Engineer: The target is the single-stranded DNA-binding protein from Treponema. The site lies mostly along its beta strands, with some neighbouring loop residues, and the binder is a nanobody.

Target sequence: MNSITLHGKLVSDAQIFLVKTSAGEIPLVTFNAQDDGLPYQKSEPLIIEVHFLKAAASHIFDYLKKDKEIVVSGFLRQKKYETLENPNQERSKYYISAEYVTLCPKYTKMEEAK

Starting nanobody: QVQLVESGGGLVQPGGSLRLSCVASGFDAPGVLITRMGWFRQAPGKEREGLSLITMGINPTTSYSDSVKGRFTISRDNAKNTVYLQMNSLKPEDTAVYYCVADVLVPDTEFNYWGQGTQVTVSS

This is the structural model for those sequences.
Amino acid sequence: MNSITLHGKLVSDAQIFLVKTSAGEIPLVTFNAQDDGLPYQKSEPLIIEVHFLKAAASHIFDYLKKDKEIVVSGFLRQKKYETLENPNQERSKYYISAEYVTLCPKYTKMEEAK
Amino acid sequence: QVQLVESGGGLVQPGGSLRLSCVASGFDAPGVLITRMGWFRQAPGKEREGLSLITMGINPTTSYSDSVKGRFTISRDNAKNTVYLQMNSLKPEDTAVYYCVADVLVPDTEFNYWGQGTQVTVSS
């Protein structure tokens, strides 16, 4: 068991699917989140896939555009995958199984100099 | 298990058009989700070349390789679990086997699936 919280931004617009279950269809929102780390820490950006499989996902989907600032909380999971460029080569990567996706407010007061 | 079947290949003259179709089956099981579909091709003696991809979610997005942008159009019909490749202004260098591809998500695993391929020949 684990817990993860990530503050970051969307790399690109989110996708939404309807997942069939025995009890009906549940929305799944997916996106890649980027965490640049703290400004005074010299680290590589973390890019991680987020899966948000909840009825609530459809309520926030329209706001989940490229560069949207968010906080994700949930569980770190590992999945196996193959790339289209290298078929039949099994690989693994981590993703966040999100419990909550929180939209951060937008502050633009400091943009006027550009 | 997802299965992909291509159709619509054949012989065509330069400047002509073809429409390829790919029907996906086996995606209706609980927890199985096709996330993207698209087209690759392989000419004799060449590596496989990605041509176009379309996302299968409610809000589709598309991408094209530079070699086909403006000439080829990908589309889908989710009610029929089908994607299409409309190929216009065909050239002899478009001669290849065209493969339908899909990315499939199941719990904790993503796969890619490939069709058997359909031959497209562009010659006078």
């Amino acid at each position: 068991m684990n817990s993860i919280t990530l503050h970051g931004k969307l790399v690109s617009d989110a996708q939404i699917f309807l997942v069939k279950t025995s009890a009906g269809e549940i929305p799944l929102v997916t996106f890649n989140a980027q965490d640049d780390g703290l400004p005074y820490q010299k680290s590589e950006p973390l890019i991680i896939e987020v899966h948000f499989l909840k009825a609530a996902a459809s309520h926030i989907f329209d706001y989940l555009k490229k560069d949207k600032e968010i906080v994700v909380s949930g569980f770190l999971r590992q999945k196996k995958y193959e790339t289209l460029e290298n078929p039949n080569q099994e690989r693994s990567k981590y993703y966040i199984s999100a419990e909550y996706v929180t939209l951060c407010p937008k502050y633009t007061k400091m943009e006027e100099a550009k | 298990q997802v299965q992909l079947v291509e159709s619509g290949g054949g012989l065509v003259q330069p400047g002509g058009s073809l429409r390829l179709s790919c029907v996906a089956s086996g995606f209706d099981a609980p927890g199985v989700l096709i996330t993207r579909m698209g087209w690759f091709r392989q000419a004799p003696g060449k590596e496989r070349e990605g041509l176009s991809l379309i996302t299968m979610g409610i809000n589709p997005t598309t991408s094209y390789s530079d070699s086909v942008k403006g000439r080829f159009t990908i589309s889908r019909d989710n009610a029929k679990n089908t994607v299409y490749l409309q190929m216009n202004s065909l050239k002899p260098e478009d001669t290849a086997v065209y493969y339908c591809v899909a990315d499939v998500l199941v719990p904790d695993t993503e796969f890619n699936y490939w069709g058997q391929g359909t031959q497209v020949t562009v010659s006078s």

Analyst: All structures and changes in binding here are computed predictions, not laboratory measurements. Residues are numbered sequentially along each chain, without an antibody numbering scheme.

Engineer: How does L33W/E110W, in CDR1 and CDR3, compare with the start?

Analyst: It is predicted to bind worse. In the start, binder Leu33 rests against target Phe17, while binder Glu110 forms salt bridges with target Lys79 and Lys93. The variant cannot be placed reliably, so its contacts are unknown. Added bulk or lost charge could be responsible, and the start remains the running best.

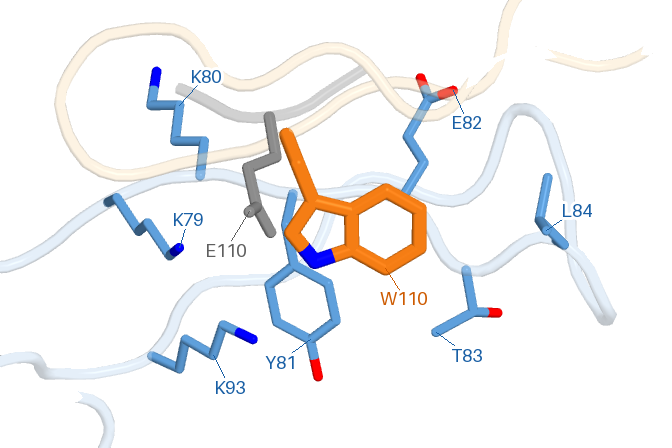
E110W is overlaid on the earlier pose, with the old side chain gray, the new one orange, and target residues including Lys79, Tyr81 and Lys93 blue. In every panel, a dashed line is a polar contact in that particular model; some don't hold up in repeat predictions, and the text doesn't count them.

Engineer: What about G57W in CDR2?

Analyst: Predicted affinity is lower. Binder Gly57 only grazes target Ile16 and Phe17, and the tryptophan variant has no dependable binding geometry. A large indole ring may not fit so close to that strand.

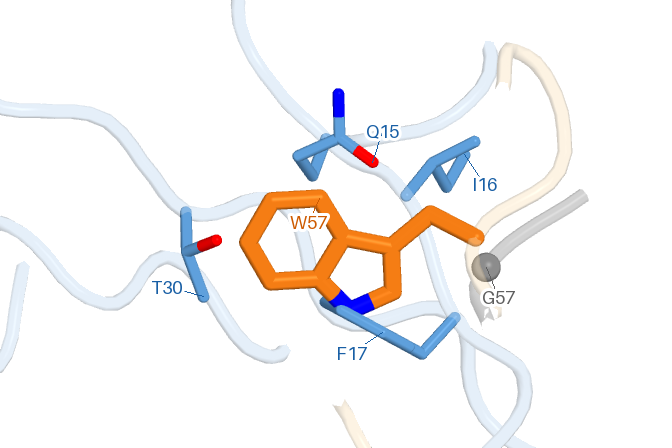
G57W is superimposed on the earlier pose beside target Gln15, Ile16, Phe17 and Thr30.

Engineer: And I58V/T109W, in CDR2 and CDR3?

Analyst: The pair is predicted to be tolerated, with no clear gain, and is not kept. Like isoleucine, binder Val58 touches target Ile16 and shares a backbone hydrogen bond with it. Binder Thr109 skims target Lys79 and Lys80, whereas tryptophan lies against Lys80 and Glu90. More contact does not necessarily improve a prediction.

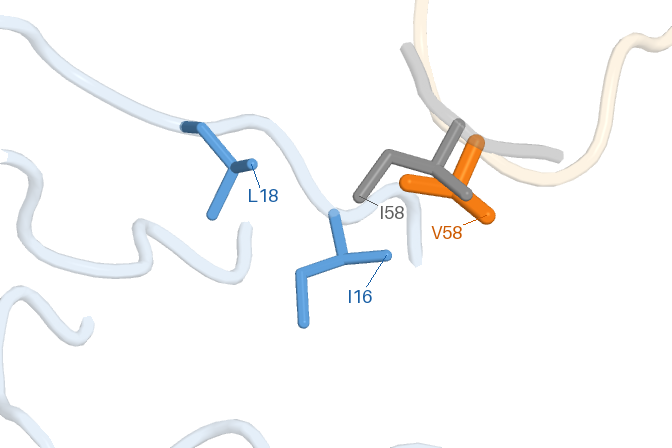
I58V is shown with target Ile16 and Leu18.

Engineer: What does T35V/L105A do, in CDR1 and CDR3?

Analyst: It is expected to reduce affinity. Binder Thr35 meets target Phe17, and binder Leu105 meets target His51. Valine removes a hydroxyl and alanine removes most of a hydrophobic side chain, but the variant's placement is uncertain and neither substitution can be singled out.

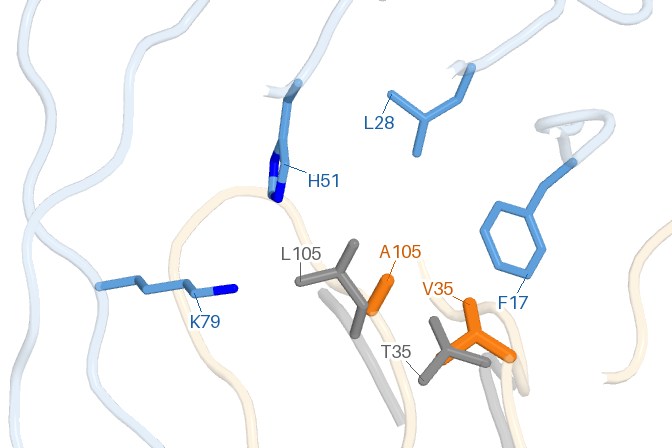
T35V/L105A is laid over the earlier pose near target Phe17, Leu28, His51 and Lys79.

Engineer: How does D28I/D108H fare, in those same loops?

Analyst: It is less likely to bind, by the model. Binder Asp28 hardly reaches target Lys20, but binder Asp108 forms a salt bridge with target Arg77, a hydrogen bond with Tyr95 and a backbone bond with Lys80. Losing that carboxylate is a plausible cause, though both residues change together and the new contacts are unresolved.

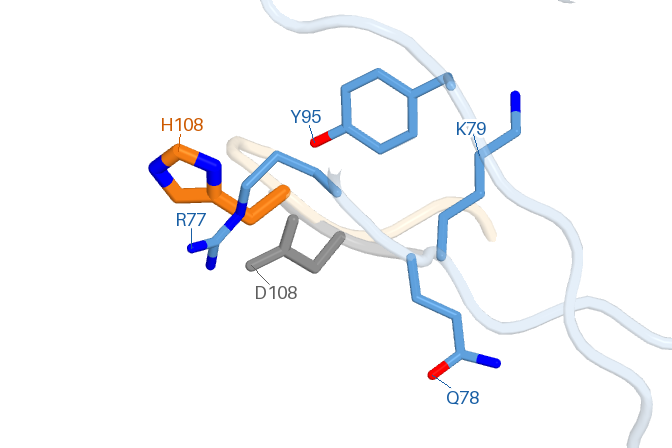
D108H appears with target Arg77, Gln78, Lys79 and Tyr95.

Engineer: What about G57S in CDR2?

Analyst: This variant is predicted to bind far better and becomes the running best. Where glycine made only glancing contact, binder Ser57 hydrogen-bonds to target Gln15 and fits against Gln15 and Phe17. Taken with the tryptophan result, this suggests room for a small polar side chain that can partner the glutamine's amide.

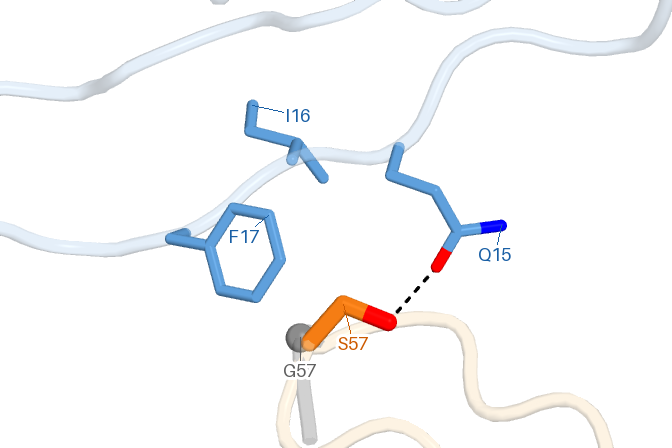
G57S is shown beside target Gln15, Ile16 and Phe17.

Engineer: With Ser57 carried forward, what does E110Y do in CDR3?

Analyst: Predicted affinity is much lower. Binder Glu110 sits near the like-charged target Glu49 but forms a salt bridge with Lys79. Tyrosine keeps the backbone bond to target Lys80 and hydrogen-bonds to Glu49, His51 and Lys79, yet gives up the salt bridge and the packing against Tyr81. The new bonds apparently cannot replace those interactions.

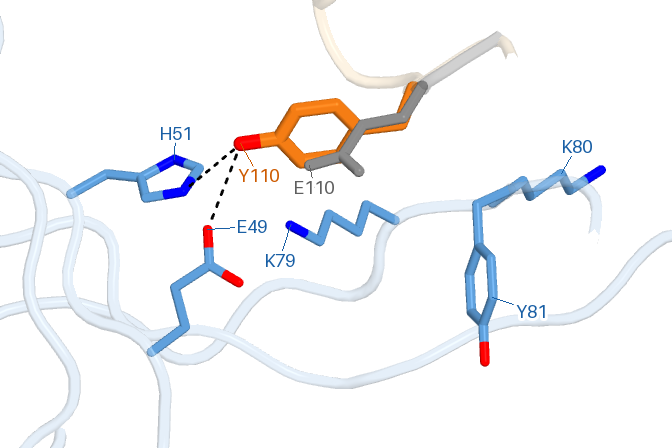
E110Y is drawn among target Glu49, His51, Lys79, Lys80 and Tyr81.

Engineer: And N112Y, further along CDR3?

Analyst: That substitution is predicted to be damaging. Either side chain touches target Leu84, but with tyrosine, binder Leu53 and Val101 lose contact with that leucine, and binder Glu110 comes away from target Tyr81. The larger ring may disturb how its neighbours settle onto the target.

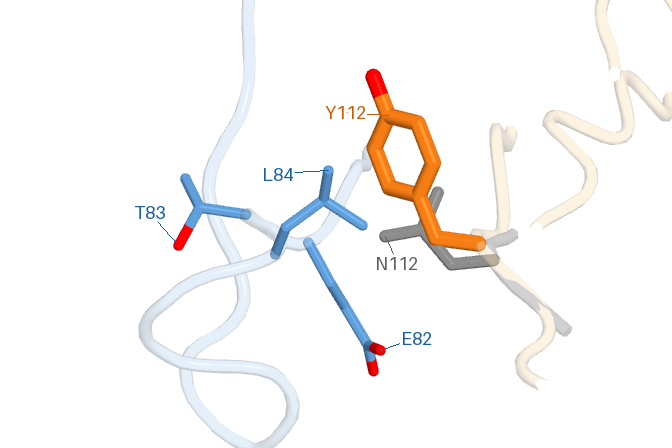
N112Y is shown with target Glu82, Thr83 and Leu84.

Engineer: How about P30Y in CDR1?

Analyst: Predicted affinity is about the same, so proline stays. Binder Pro30 touches target Thr21, and tyrosine spreads across Lys20, Thr21 and Ser22. Covering more of this polar stretch seems to add little.

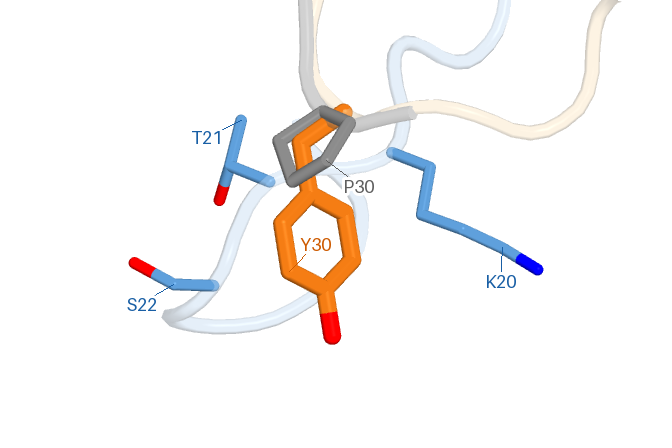
P30Y appears beside target Lys20, Thr21 and Ser22.

Engineer: What happens with L33R/D108G, in CDR1 and CDR3?

Analyst: The pair is expected to reduce affinity sharply. It puts a charge where binder Leu33 meets target Phe17, and strips binder Asp108 of the side chain that engages target Arg77 and Tyr95. Either could be costly, and there is no trustworthy pose to show what replaces those contacts.

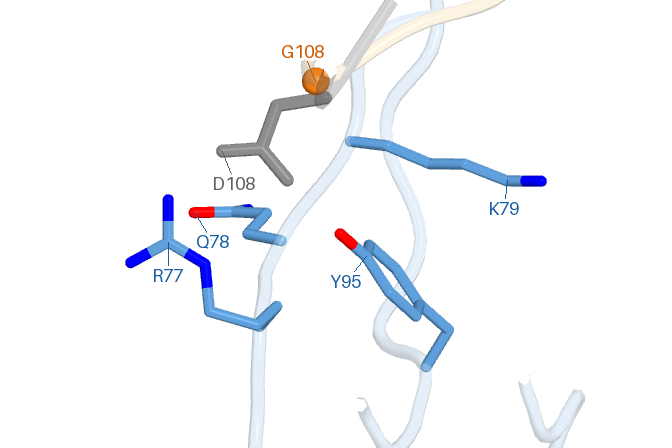
D108G is overlaid on the earlier pose with target Arg77, Gln78, Lys79 and Tyr95.

Engineer: And L33W alone?

Analyst: It is predicted to bind far worse. Binder Leu33 lies against target Phe17, whereas tryptophan contacts Val19 and Leu28 instead. Hydrophobic character alone seems insufficient here: the side chain probably needs a size and shape that keep it against Phe17.

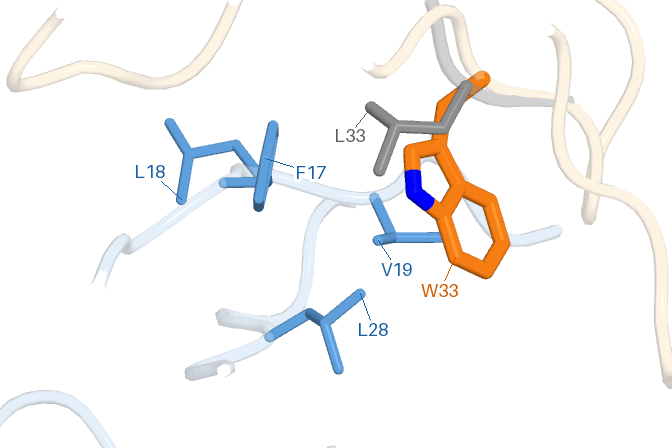
L33W is shown with target Phe17, Leu18, Val19 and Leu28.

Engineer: What does I58L do in CDR2?

Analyst: It is expected to enhance affinity, and it joins G57S in the running best. Both isoleucine and leucine nestle against target Ile16 and Leu18 and keep the backbone bond to Ile16. Leucine's branching may suit this hydrophobic patch better, but the contacts themselves do not explain the gain.

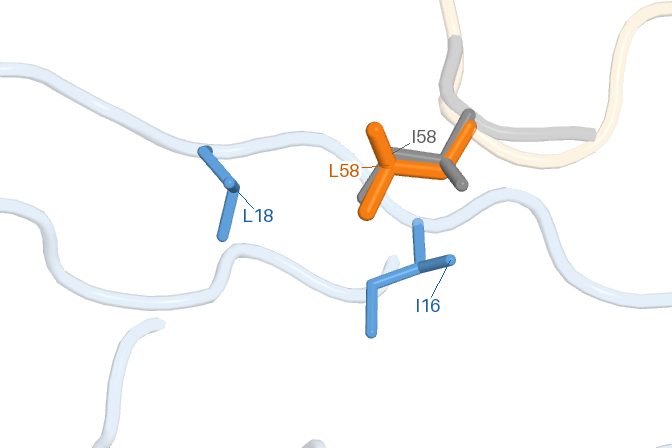
I58L is drawn next to target Ile16 and Leu18.

Engineer: On that background, how does D103T/F111R fare in CDR3?

Analyst: The pair is predicted to be advantageous, and both substitutions enter the running best. Binder residue 103 only brushes target Leu84 either way. Binder Phe111 has no consistent target contact, while arginine reaches target Glu82. Elsewhere, binder Arg36 gains contact with target Leu84, and the backbone of binder Asn59 hydrogen-bonds to target Gln15. A less negative loop might suit this region, but this variant cannot divide the credit.

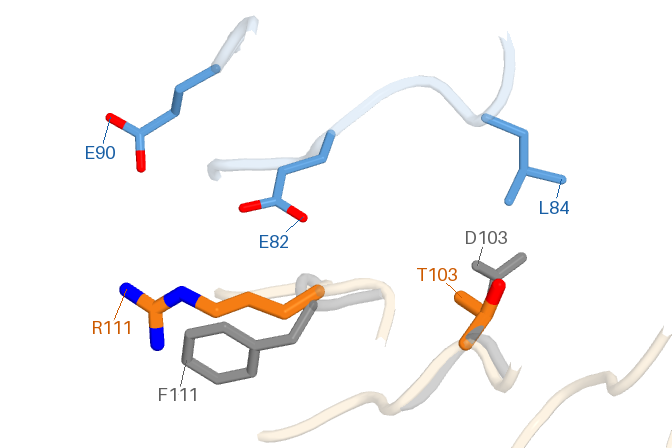
D103T/F111R is shown with target Glu82, Leu84 and Glu90.

Engineer: What about G31A in CDR1?

Analyst: It is about as likely to bind, by the model, and glycine stays. The backbone hydrogen bond to target Lys20 survives, although binder Pro30 loses touch with target Thr21. There appears to be room for a methyl group, but no benefit from it.

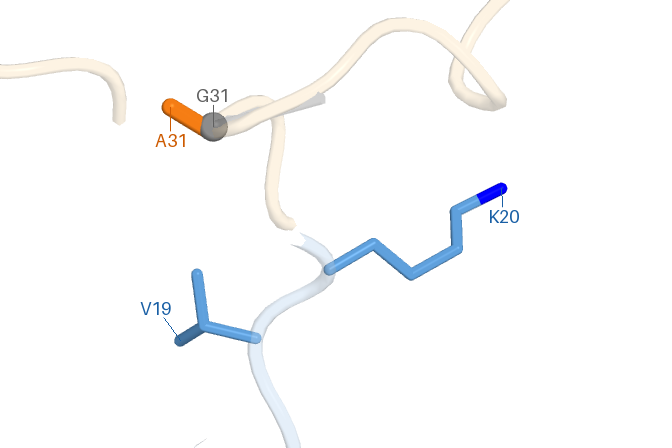
G31A appears beside target Val19 and Lys20.

Engineer: And R111F, restoring phenylalanine while keeping Thr103?

Analyst: Predicted affinity is essentially unchanged. The side-chain contact with target Glu82 disappears, as do hydrogen bonds to it from the backbones of binder Glu110 and Asn112. Arginine therefore looks dispensable, which suggests that D103T carries much of the pair's gain, perhaps by removing a charge beside the hydrophobic target Leu84. The running best keeps Arg111.

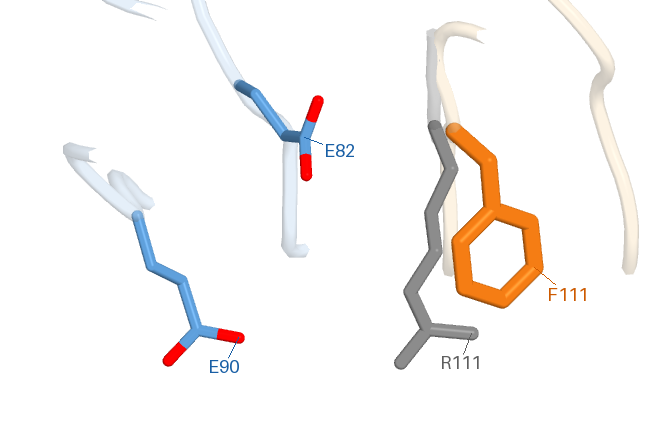
R111F is drawn with target Glu82 and Glu90.

Engineer: How does M56I/E110L do, in CDR2 and CDR3?

Analyst: It is predicted to bind worse. Binder residue 56 has only marginal contact with target Phe17 in either form. Binder Leu110 lies against target Lys79 and Tyr81 and keeps the backbone bond to Lys80, but the Lys79 salt bridge is gone. So are the backbone bonds from binder residues 110 and 112 to target Glu82. Lost charge would fit the other substitutions at 110, though M56I may contribute.

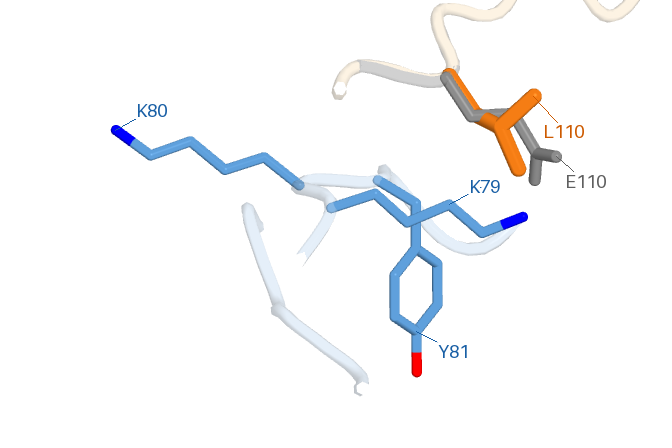
E110L is shown beside target Lys79, Lys80 and Tyr81.

Engineer: What about P30D/L33I in CDR1?

Analyst: The pair is predicted to be tolerated, with little change, and is not kept. Binder Asp30 retains proline's contact with target Thr21, and also touches Ser22 and hydrogen-bonds to its backbone. Binder Ile33 stays against target Phe17 and adds Val19, consistent with a preference for a leucine-sized aliphatic side chain there.

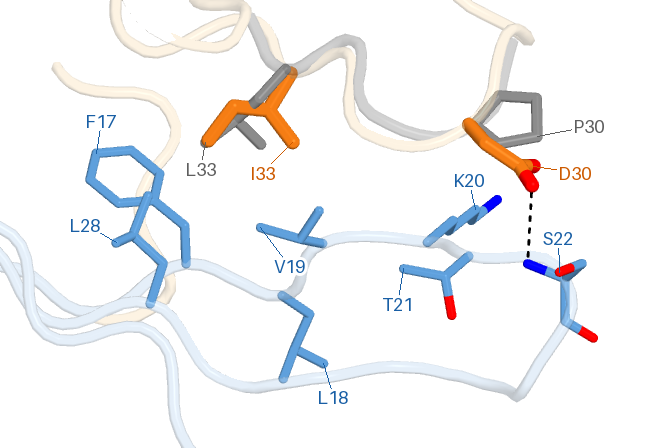
P30D/L33I appears with target residues including Phe17, Val19, Thr21 and Ser22.

Engineer: Which design comes out best overall?

Analyst: The one carrying G57S/I58L/D103T/F111R. It is predicted to bind far better than the start, and its interface is modelled with confidence.

Final nanobody: QVQLVESGGGLVQPGGSLRLSCVASGFDAPGVLITRMGWFRQAPGKEREGLSLITMSLNPTTSYSDSVKGRFTISRDNAKNTVYLQMNSLKPEDTAVYYCVATVLVPDTERNYWGQGTQVTVSS

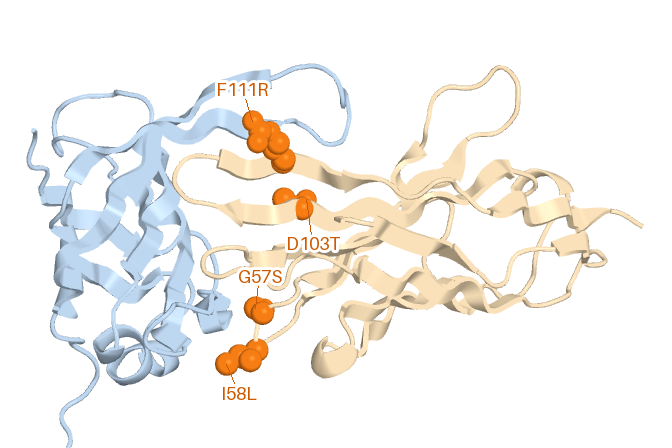
The whole final complex shows the target in pale blue and the binder in pale orange, with side chains that differ from the start as orange spheres.

Engineer: What does this target want from a binder?

Analyst: The predictions favor backbone hydrogen bonds along its strands, supported by closely fitting side chains. Binder residues 58 and 31 pair with the backbones of target Ile16 and Lys20. Around them, the preferred binder residues are a small polar serine at 57 for target Gln15, leucine at 58 for target Ile16 and Leu18, and a medium aliphatic side chain at 33 for target Phe17.

In CDR3, the predictions favor keeping binder Asp108 and Glu110 opposite target Arg77 and Lys79, with backbone pairing to Lys80. The case for Asp108, like that for binder Thr35 and Leu105, rests on paired substitutions. Target Leu84 is surrounded by binder Arg36, Phe40, Leu53, Val101, Asn112 and Trp114, and a neutral threonine seems preferable nearby at 103. Binder positions 30, 31, 109 and 111 accept the alternatives tried.

What the predictions disfavor is a bulky aromatic at binder position 33, 57, 110 or 112, or trading the acidic side chains away, even when the replacement makes new contacts.